Design review of a minibinder against a Poaceae [RNA-polymerase]-subunit kinase

The site on this kinase posed a mixed chemical problem. A binder had to cover a helix bearing both small and branched side chains, along with nearby hydrophobic strand and loop residues, while accommodating the charged groups among them.

Target sequence, possibly a single domain: MPTAIRKRPAAGQEPRVHGGKKPRYAFGSITDYEKLEVLGEGTYGEVFKARDRRTGKKVAVKWVRGNGAGGHGPPDISAITREAGCLGACRGHESIIEILDVATDAETGDVFLVMELVADGRTLRESLWRPVSEDVTRVMMEQLLDAAKKIHGAGIIHRDFKPENVMVGFFGGLKVGDFGSAIRAKPARVPYEECCVGTLIYTSPEQLEGNRY

Starting 69-residue binder: MSLLEQALEQASEFGLDDIKDAIREIASDPSIKTEEDLKKLVEKYSNKDNKEAAFFFLQIVFAVLKSNQ

The predicted pose of the binder on its target:
């Protein structure tokens, strides 16, 4: 099914004469972003690659399915605050995807999360079909455990910590994303076992054995 | 339950009780319009070292409240 690529900003009347500081167009209008291609789709909504018209940088944009007809309109506030709030709490870690902006469509009320685009948008799951050495596996696990430590230190349980939710950079650096299932942990009752890093560790032995082939 | 009440409940759920007055200001003050306005609210109300969560939470609250006007 073709995506709504027909969403185009008005023909480019953008005066560049701005006073000193340039305020954002009412908190990042979705018209600041040119949709390029769909990266993924599911019940949550859609993720697409876009270009930030103000900077020329490419970003990942997640349309969070709303409550209206066709999924349009603002999403349930609890769902979107959970994802974006958790991303915001974890900002500043090299192995966690950064949220960059929250954008809206003024006509539909749609809400979008703007995030860094990691390389070409490929996941660790998509990248693990090739053999990797034990040394590479160990470096990958160190990055994931360090990300999990940051997430846990922020009082968050990710709950969906799996290769499908880990992005792979051009130089092999990993970045954890998709906080759509994350929850705020009760402060005194979060043991390390409730972090899903252990699940990734146990999954990785099968991948490691395959790589030893 | 109103959108404002839902936003306040979600702030409590995320341990952001400290910015509830910021949320109330967003709902009641139409002069709050820019990213810098939200940053000022975070600086005014947040009592946490990491203010990023509060900031993005307020961005979402602003987006949702203003999209339903």
């Amino acid at each position: 099914m073709p995506t709504a690529i027909r969403k185009r900003p008005a023909a480019g009347q953008e005066p560049r004469v701005h006073g000193g500081k340039k305020p954002r167009y009412a908190f990042g209008s979705i018209t600041d972003y040119e949709k390029l291609e769909v990266l993924g789709e599911g019940t949550y909504g859609e993720v697409f690659k876009a270009r930030d018209r103000r900077t020329g940088k490419k970003v990942a944009v997640k349309w969070v399915r709303g409550n209206g007809a066709g999924g349009h309109g603002p999403p349930d506030i609890s769902a979107i605050t959970r994802e974006a709030g958790c991303l915001g709490a974890c900002r500043g870690h090299e192995s966690i995807i950064e949220i960059l902006d929250v954008a809206t469509d003024a006509e539909t009320g749609d809400v979008f999360l703007v995030m860094e685009l990691v390389a070409d948008g490929r996941t660790l799951r998509e990248s693990l079909w090739r053999p990797v050495s034990e040394d590479v596996t160990r470096v990958m696990m160190e990055q994931l455990l360090d990300a999990a430590k940051k997430i846990h230190g922020a009082g968050i349980i990710h709950r969906d910590f799996k290769p499908e939710n880990v992005m792979v950079g051009f130089f092999g650096g990993l970045k954890v994303g998709d906080f759509g299932s994350a929850i705020r942990a009760k402060p005194a009752r979060v043991p390390y076992e409730e972090c899903c890093v252990g699940t990734l560790i146990y999954t990785s032995p099968e991948q490691l054995e395959g790589n030893r082939y | 339950m109103s959108l404002l009440e839902q936003a306040l409940e979600q702030a409590s759920e995320f341990g952001l009780d400290d910015i509830k007055d910021a949320i109330r200001e967003i709902a009641s003050d139409p002069s709050i319009k820019t990213e810098e306005d939200l940053k000022k609210l975070v600086e005014k109300y947040s009592n946490k070292d990491n203010k990023e969560a509060a900031f993005f939470f307020l961005q979402i609250v602003f987006a949702v409240l203003k999209s339903n006007q």

All structures and binding outcomes described here came from computation, and none from experiment. Each round made one replacement in the binder, starting from the best design so far.

1. Glu52→Leu replaced a helix 4 residue that formed a salt bridge with target Arg91. Computed binding stayed about the same, and the replacement was not kept. Leucine still touched Arg91 without pairing with its charge, while binder Phe56 lost contact with that arginine. The salt bridge apparently offered little over nonpolar contact.

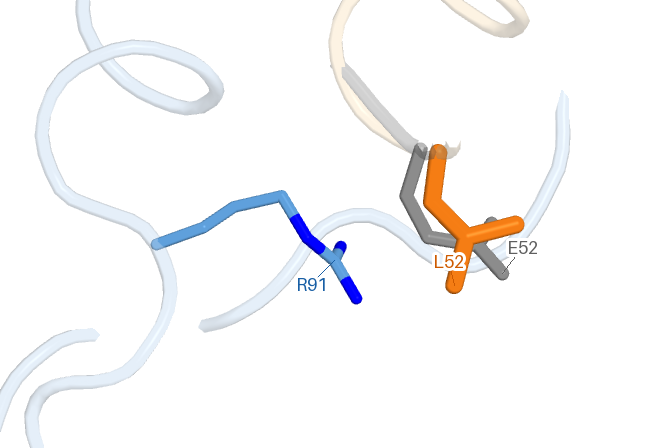
Glu52→Leu beside target Arg91, with the old binder laid onto the new pose, the old side chain gray, the new one orange and the target residue blue. The close-ups each come from a single predicted structure, whose polar contacts are dashed; a bond that most other predictions lack is treated as absent in the text.

2. Gln6→Trp changed a helix 1 residue lying against target Ile77. The replacement was predicted to weaken binding and was dropped. The variant could not be placed reliably, so its contacts offered no explanation, although the indole may have been too bulky.

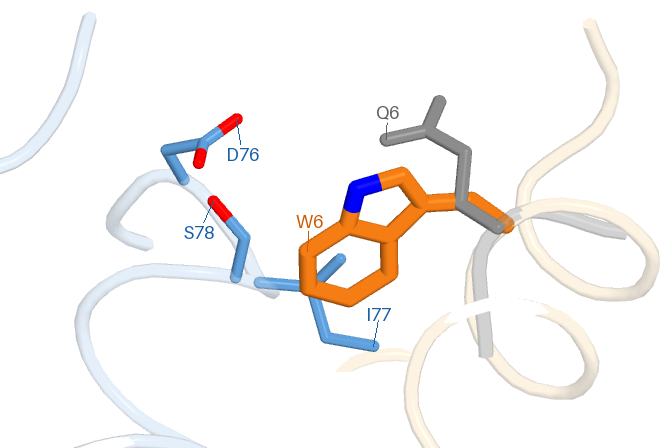
Gln6→Trp near target Asp76, Ile77 and Ser78, with the variant laid onto the earlier design's pose.

3. Ala63→Ile enlarged a helix 4 residue that only grazed target Val102 and Thr104. Predicted binding held level, so alanine stayed. Isoleucine made fuller contact with both and reached target Phe27, suggesting that filling this space added little.

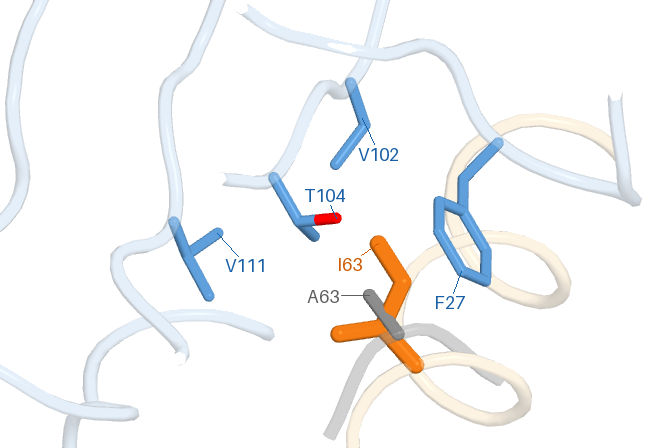
Ala63→Ile among target Phe27, Val102, Thr104 and Val111.

4. Lys33→Thr altered a loop residue in faint contact with target Ala26 and Phe27. With computed binding essentially unchanged, lysine remained. Threonine brushed the same residues and target Tyr25, so this side chain was probably too peripheral to matter much.

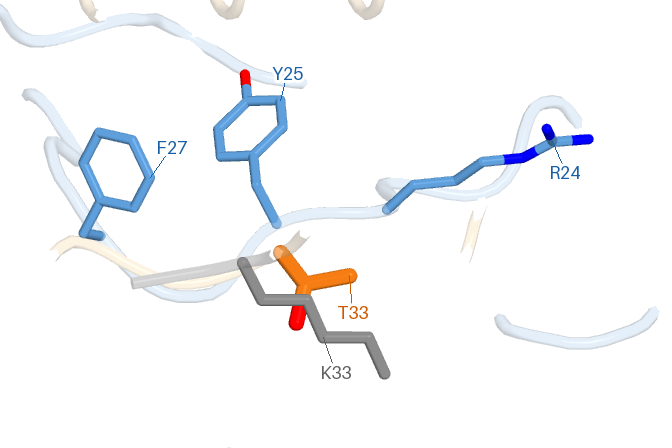
Lys33→Thr near target Arg24, Tyr25 and Phe27.

5. Gln59→Arg put a positive charge on helix 4, where glutamine rested against target Val102. It made no clear difference to predicted binding and was set aside. Arginine formed a salt bridge with target Asp101 and touched target Phe27, gains perhaps offset by leaving Val102.

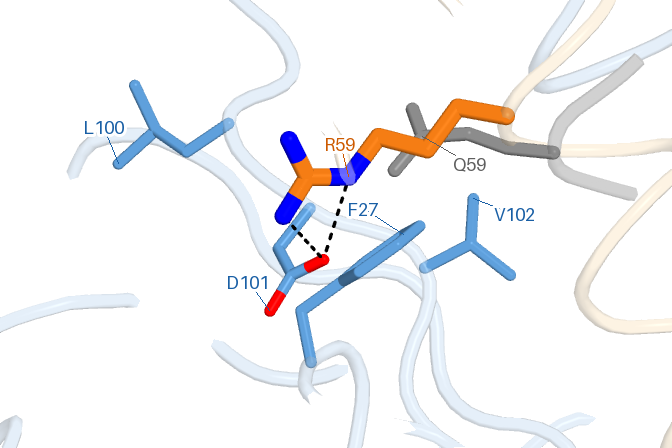
Gln59→Arg with target Phe27, Leu100, Asp101 and Val102.

6. Ser67→Val replaced a small polar residue late in helix 4 that touched target Pro74. Computed binding hardly moved, and serine was retained. Valine met target Thr104 and Gly109 instead, while binder Asn68 took up the Pro74 contact, seemingly an even exchange.

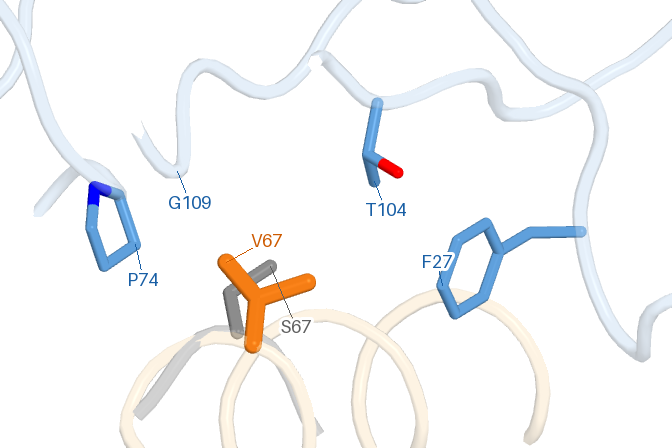
Ser67→Val with target Phe27, Pro74, Thr104 and Gly109.

7. Leu38→Pro changed a helix 3 residue in contact with target Phe27. The variant was predicted to bind about as well and was not carried forward. Proline often disturbs helices, but here it preserved the Phe27 contact, which may explain the tolerance.

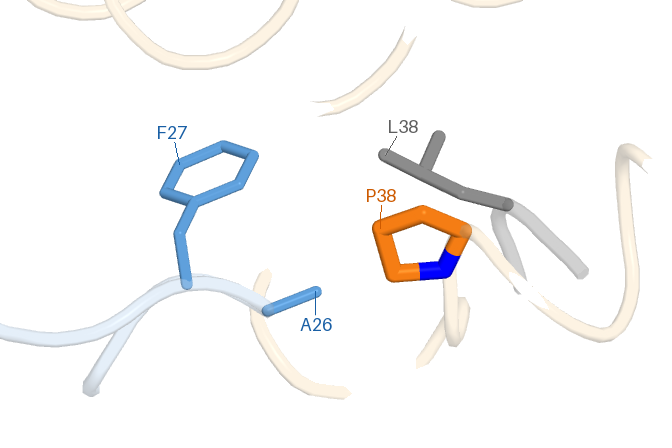
Leu38→Pro beside target Ala26 and Phe27.

8. Ala53→Thr added a branched side chain where helix 4 met target Ala89. Computed binding was similar, leaving the starting binder as the best design so far. Threonine only skimmed target Gly85, Gly88 and Ala89, and appeared to be accommodated without improving the fit.

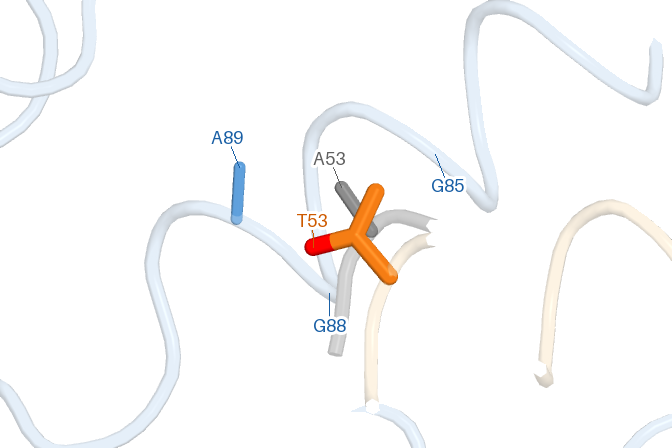
Ala53→Thr facing target Gly85, Gly88 and Ala89.

9. Phe14→Met replaced a helix 1 ring that lay against target Arg82 and Cys86. Computed binding went up sharply, and this became the best design so far. Methionine kept both contacts and added target Gly85. Elsewhere, binder Glu52 reached target Gly88, binder Phe56 reached target Ala84, and binder Gln59 hydrogen-bonded to target Asp101. A flexible, unbranched chain probably followed the target helix better than a rigid ring, letting helix 4 settle too.

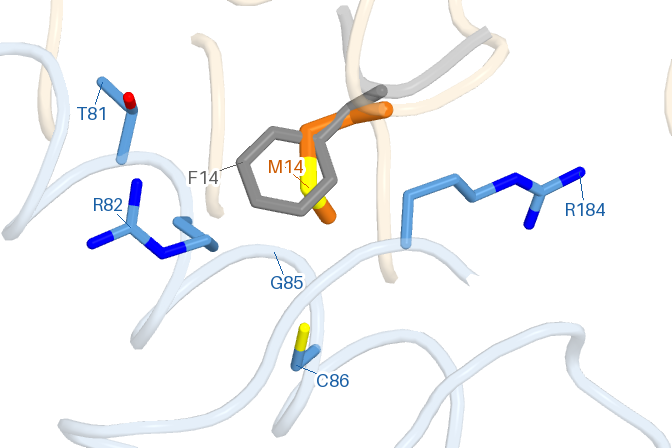
Phe14→Met with target Thr81, Arg82, Gly85, Cys86 and Arg184.

10. Glu13→Thr removed a helix 1 carboxylate that lightly touched target Arg184. Computed binding went down, so glutamate stayed. Threonine remained in marginal contact with Arg184, while binder Glu35 no longer nestled against target Arg24. Lost electrostatic attraction or threonine's lower helix propensity could have contributed, but the local contacts did not settle the cause.

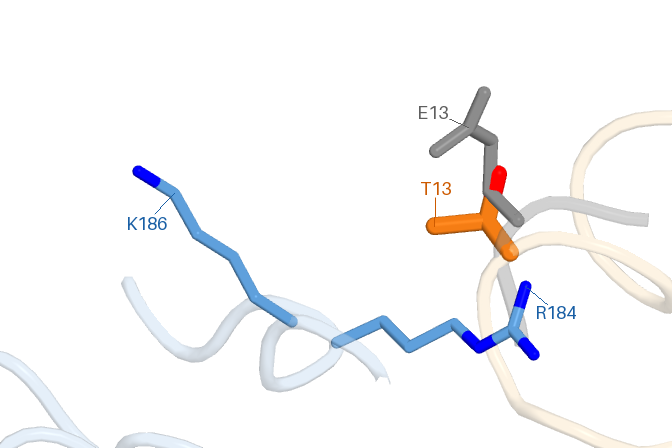
Glu13→Thr near target Arg184 and Lys186.

11. Gln10→Glu placed a negative charge on a helix 1 residue touching target Ser78. It was predicted to strengthen binding greatly and was carried forward with Met14. Glutamate retained Ser78, lay along target Arg82 and formed a salt bridge with it, while binder Leu3 gained contact with target Ile77. Because glutamine and glutamate are nearly identical in shape, charge pairing was the likely cause.

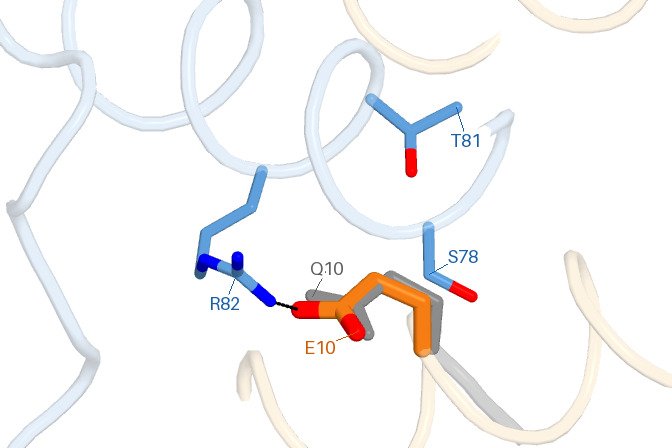
Gln10→Glu with target Ser78, Thr81 and Arg82.

12. Glu10→His exchanged that glutamate, which touched target Ser78 and paired with target Arg82, for an imidazole. Computed binding fell steeply, and Glu10 was retained. Histidine touched target Ile77 and Ser78 but left Arg82. A mostly neutral ring presumably could not stand in for the carboxylate, consistent with the previous round.

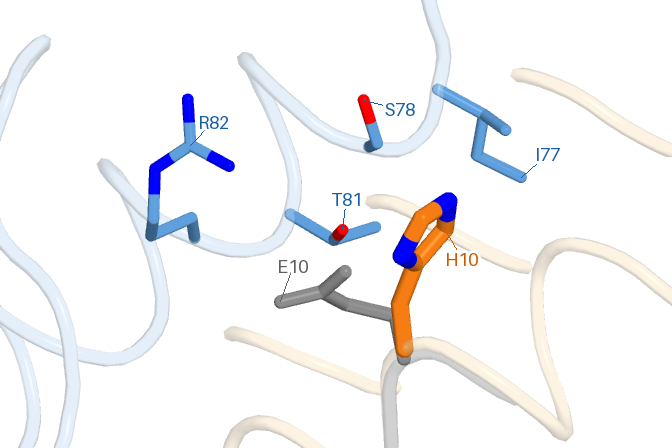
Glu10→His with target Ile77, Ser78, Thr81 and Arg82.

13. Gln6→Phe made the helix 1 residue beside target Ile77 hydrophobic. The replacement was predicted to weaken binding substantially and was discarded. Phenylalanine still touched Ile77, but binder Leu3 lost its contact there, and binder Gln59 lost its hydrogen bond to target Asp101. Together with the tryptophan result, this suggested that aromatic bulk here disturbed the binder's seating.

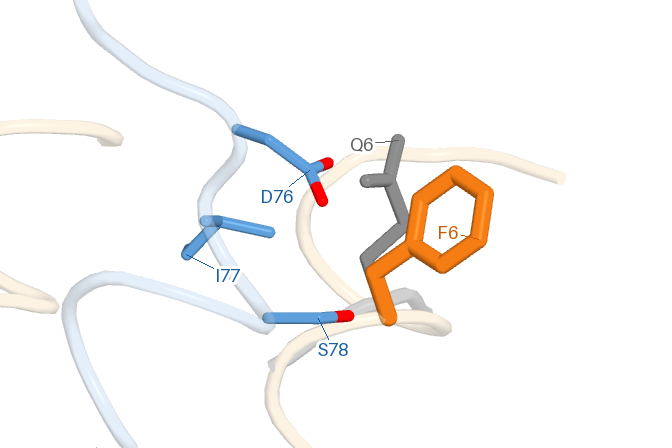
Gln6→Phe near target Asp76, Ile77 and Ser78.

14. Thr34→Val swapped a hydroxyl for a methyl in a loop residue touching target Pro23. No appreciable change in binding was predicted, and threonine stayed. Valine extended the contact to target Arg24 and Tyr25, but covering more of this segment seemed to bring little benefit.

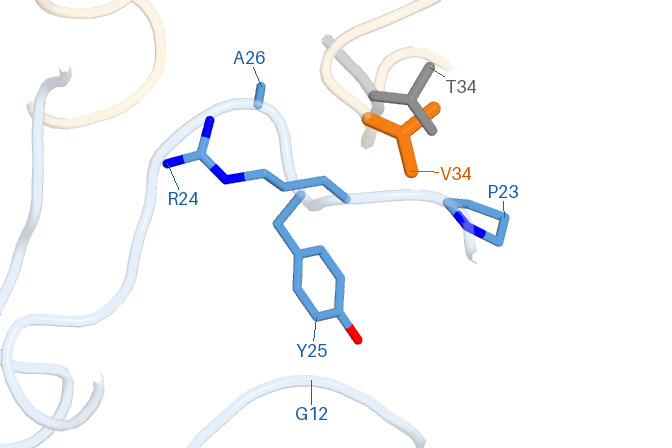
Thr34→Val with target Pro23, Arg24, Tyr25 and Ala26.

15. Ala53→His introduced a ring where helix 4 now lay against target Gly85 and Ala89. A large drop in computed binding followed, so alanine was kept. Histidine held both contacts, binder Asn50 gained a hydrogen bond to the Ala89 backbone, and binder Phe56 reached target Gly88. However, binder Met14 lost target Gly85 and Cys86, and binder Leu3 lost target Ile77. The ring may have displaced helix 1, whereas the smaller threonine had been tolerated in the starting binder.

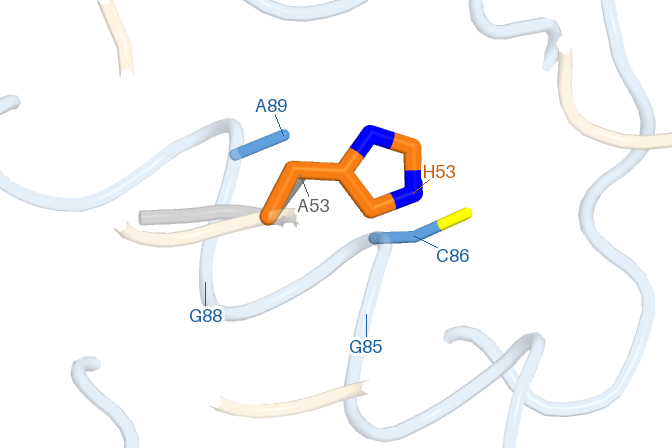
Ala53→His facing target Gly85, Cys86, Gly88 and Ala89.

16. Leu38→Met changed a helix 3 residue that by then rested on target Ala26. Computed binding remained comparable, and leucine stayed. Methionine kept that contact, and binder Glu13 gained a salt bridge with target Lys186 to no evident benefit. As with proline, position 38 appeared permissive.

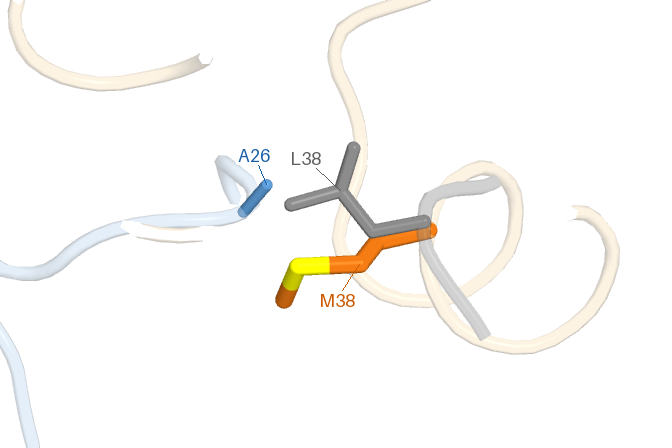
Leu38→Met beside target Ala26.

17. Ile60→Ala shortened a helix 4 residue that contacted target Ile80, Thr81, Ala84 and Val102. Computed binding went up, and the replacement was kept. Alanine touched only Ile80 and Thr81, but binder Gln59 gained a hydrogen bond to the Val102 backbone, and binder Ser67 met target Pro74 and Gly109. Backbone hydrogen bonds from binder Lys33 and Glu35 to target Ala26 and Arg24, respectively, disappeared, as did the Glu35–Arg24 salt bridge. The smaller side chain probably let helix 4 sit closer, outweighing those peripheral losses.

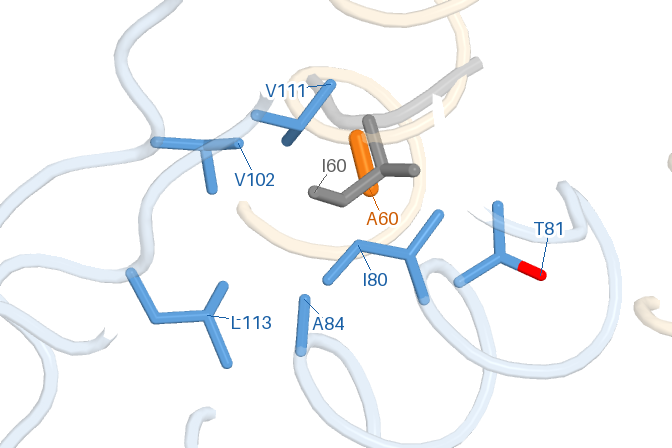
Ile60→Ala among target Ile80, Thr81, Ala84, Val102, Val111 and Leu113.

The best design overall carried Gln10→Glu/Phe14→Met/Ile60→Ala. Its interface was modelled with confidence, and its computed binding was far above that of the starting binder.

Final sequence: MSLLEQALEEASEMGLDDIKDAIREIASDPSIKTEEDLKKLVEKYSNKDNKEAAFFFLQAVFAVLKSNQ

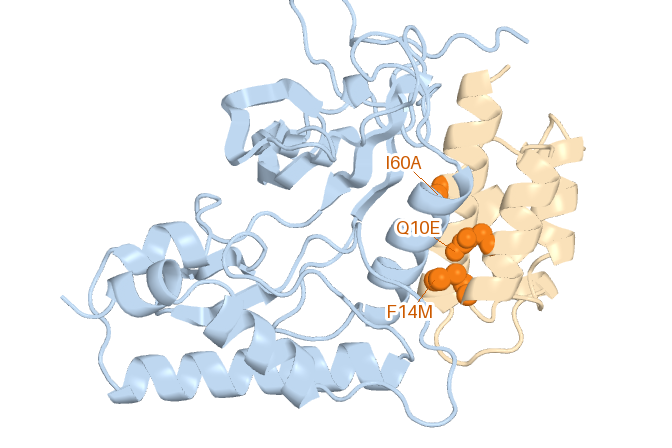
The whole final complex, with the target pale blue, the binder pale orange and the side chains of Gln10→Glu/Phe14→Met/Ile60→Ala as orange spheres.

The predictions favored an interface carried by binder helices 1 and 4. On helix 1, they favored a carboxylate at position 10 to pair with target Arg82, and a flexible hydrophobic chain at 14 to lie along target Arg82, Gly85 and Cys86. On helix 4, they favored small residues at 53 and 60, facing the target helix. Around these, binder Leu3, Gln6, Ala7 and Val64 surrounded target Ile77, binder Gln59 hydrogen-bonded to the target strand, and binder Phe56, Phe57 and Phe62 supplied aromatic contacts, although these phenylalanines were never varied.

The predictions argued against aromatic residues at binder position 6, histidine at 10 or 53, and threonine at 13, and were indifferent to the replacements tried at 33, 34, 38, 52, 59, 63 and 67. Added contacts or salt bridges alone did not reliably raise computed binding, which seemed to depend more on a well-placed charge and on side chains that let both helices sit against the target together.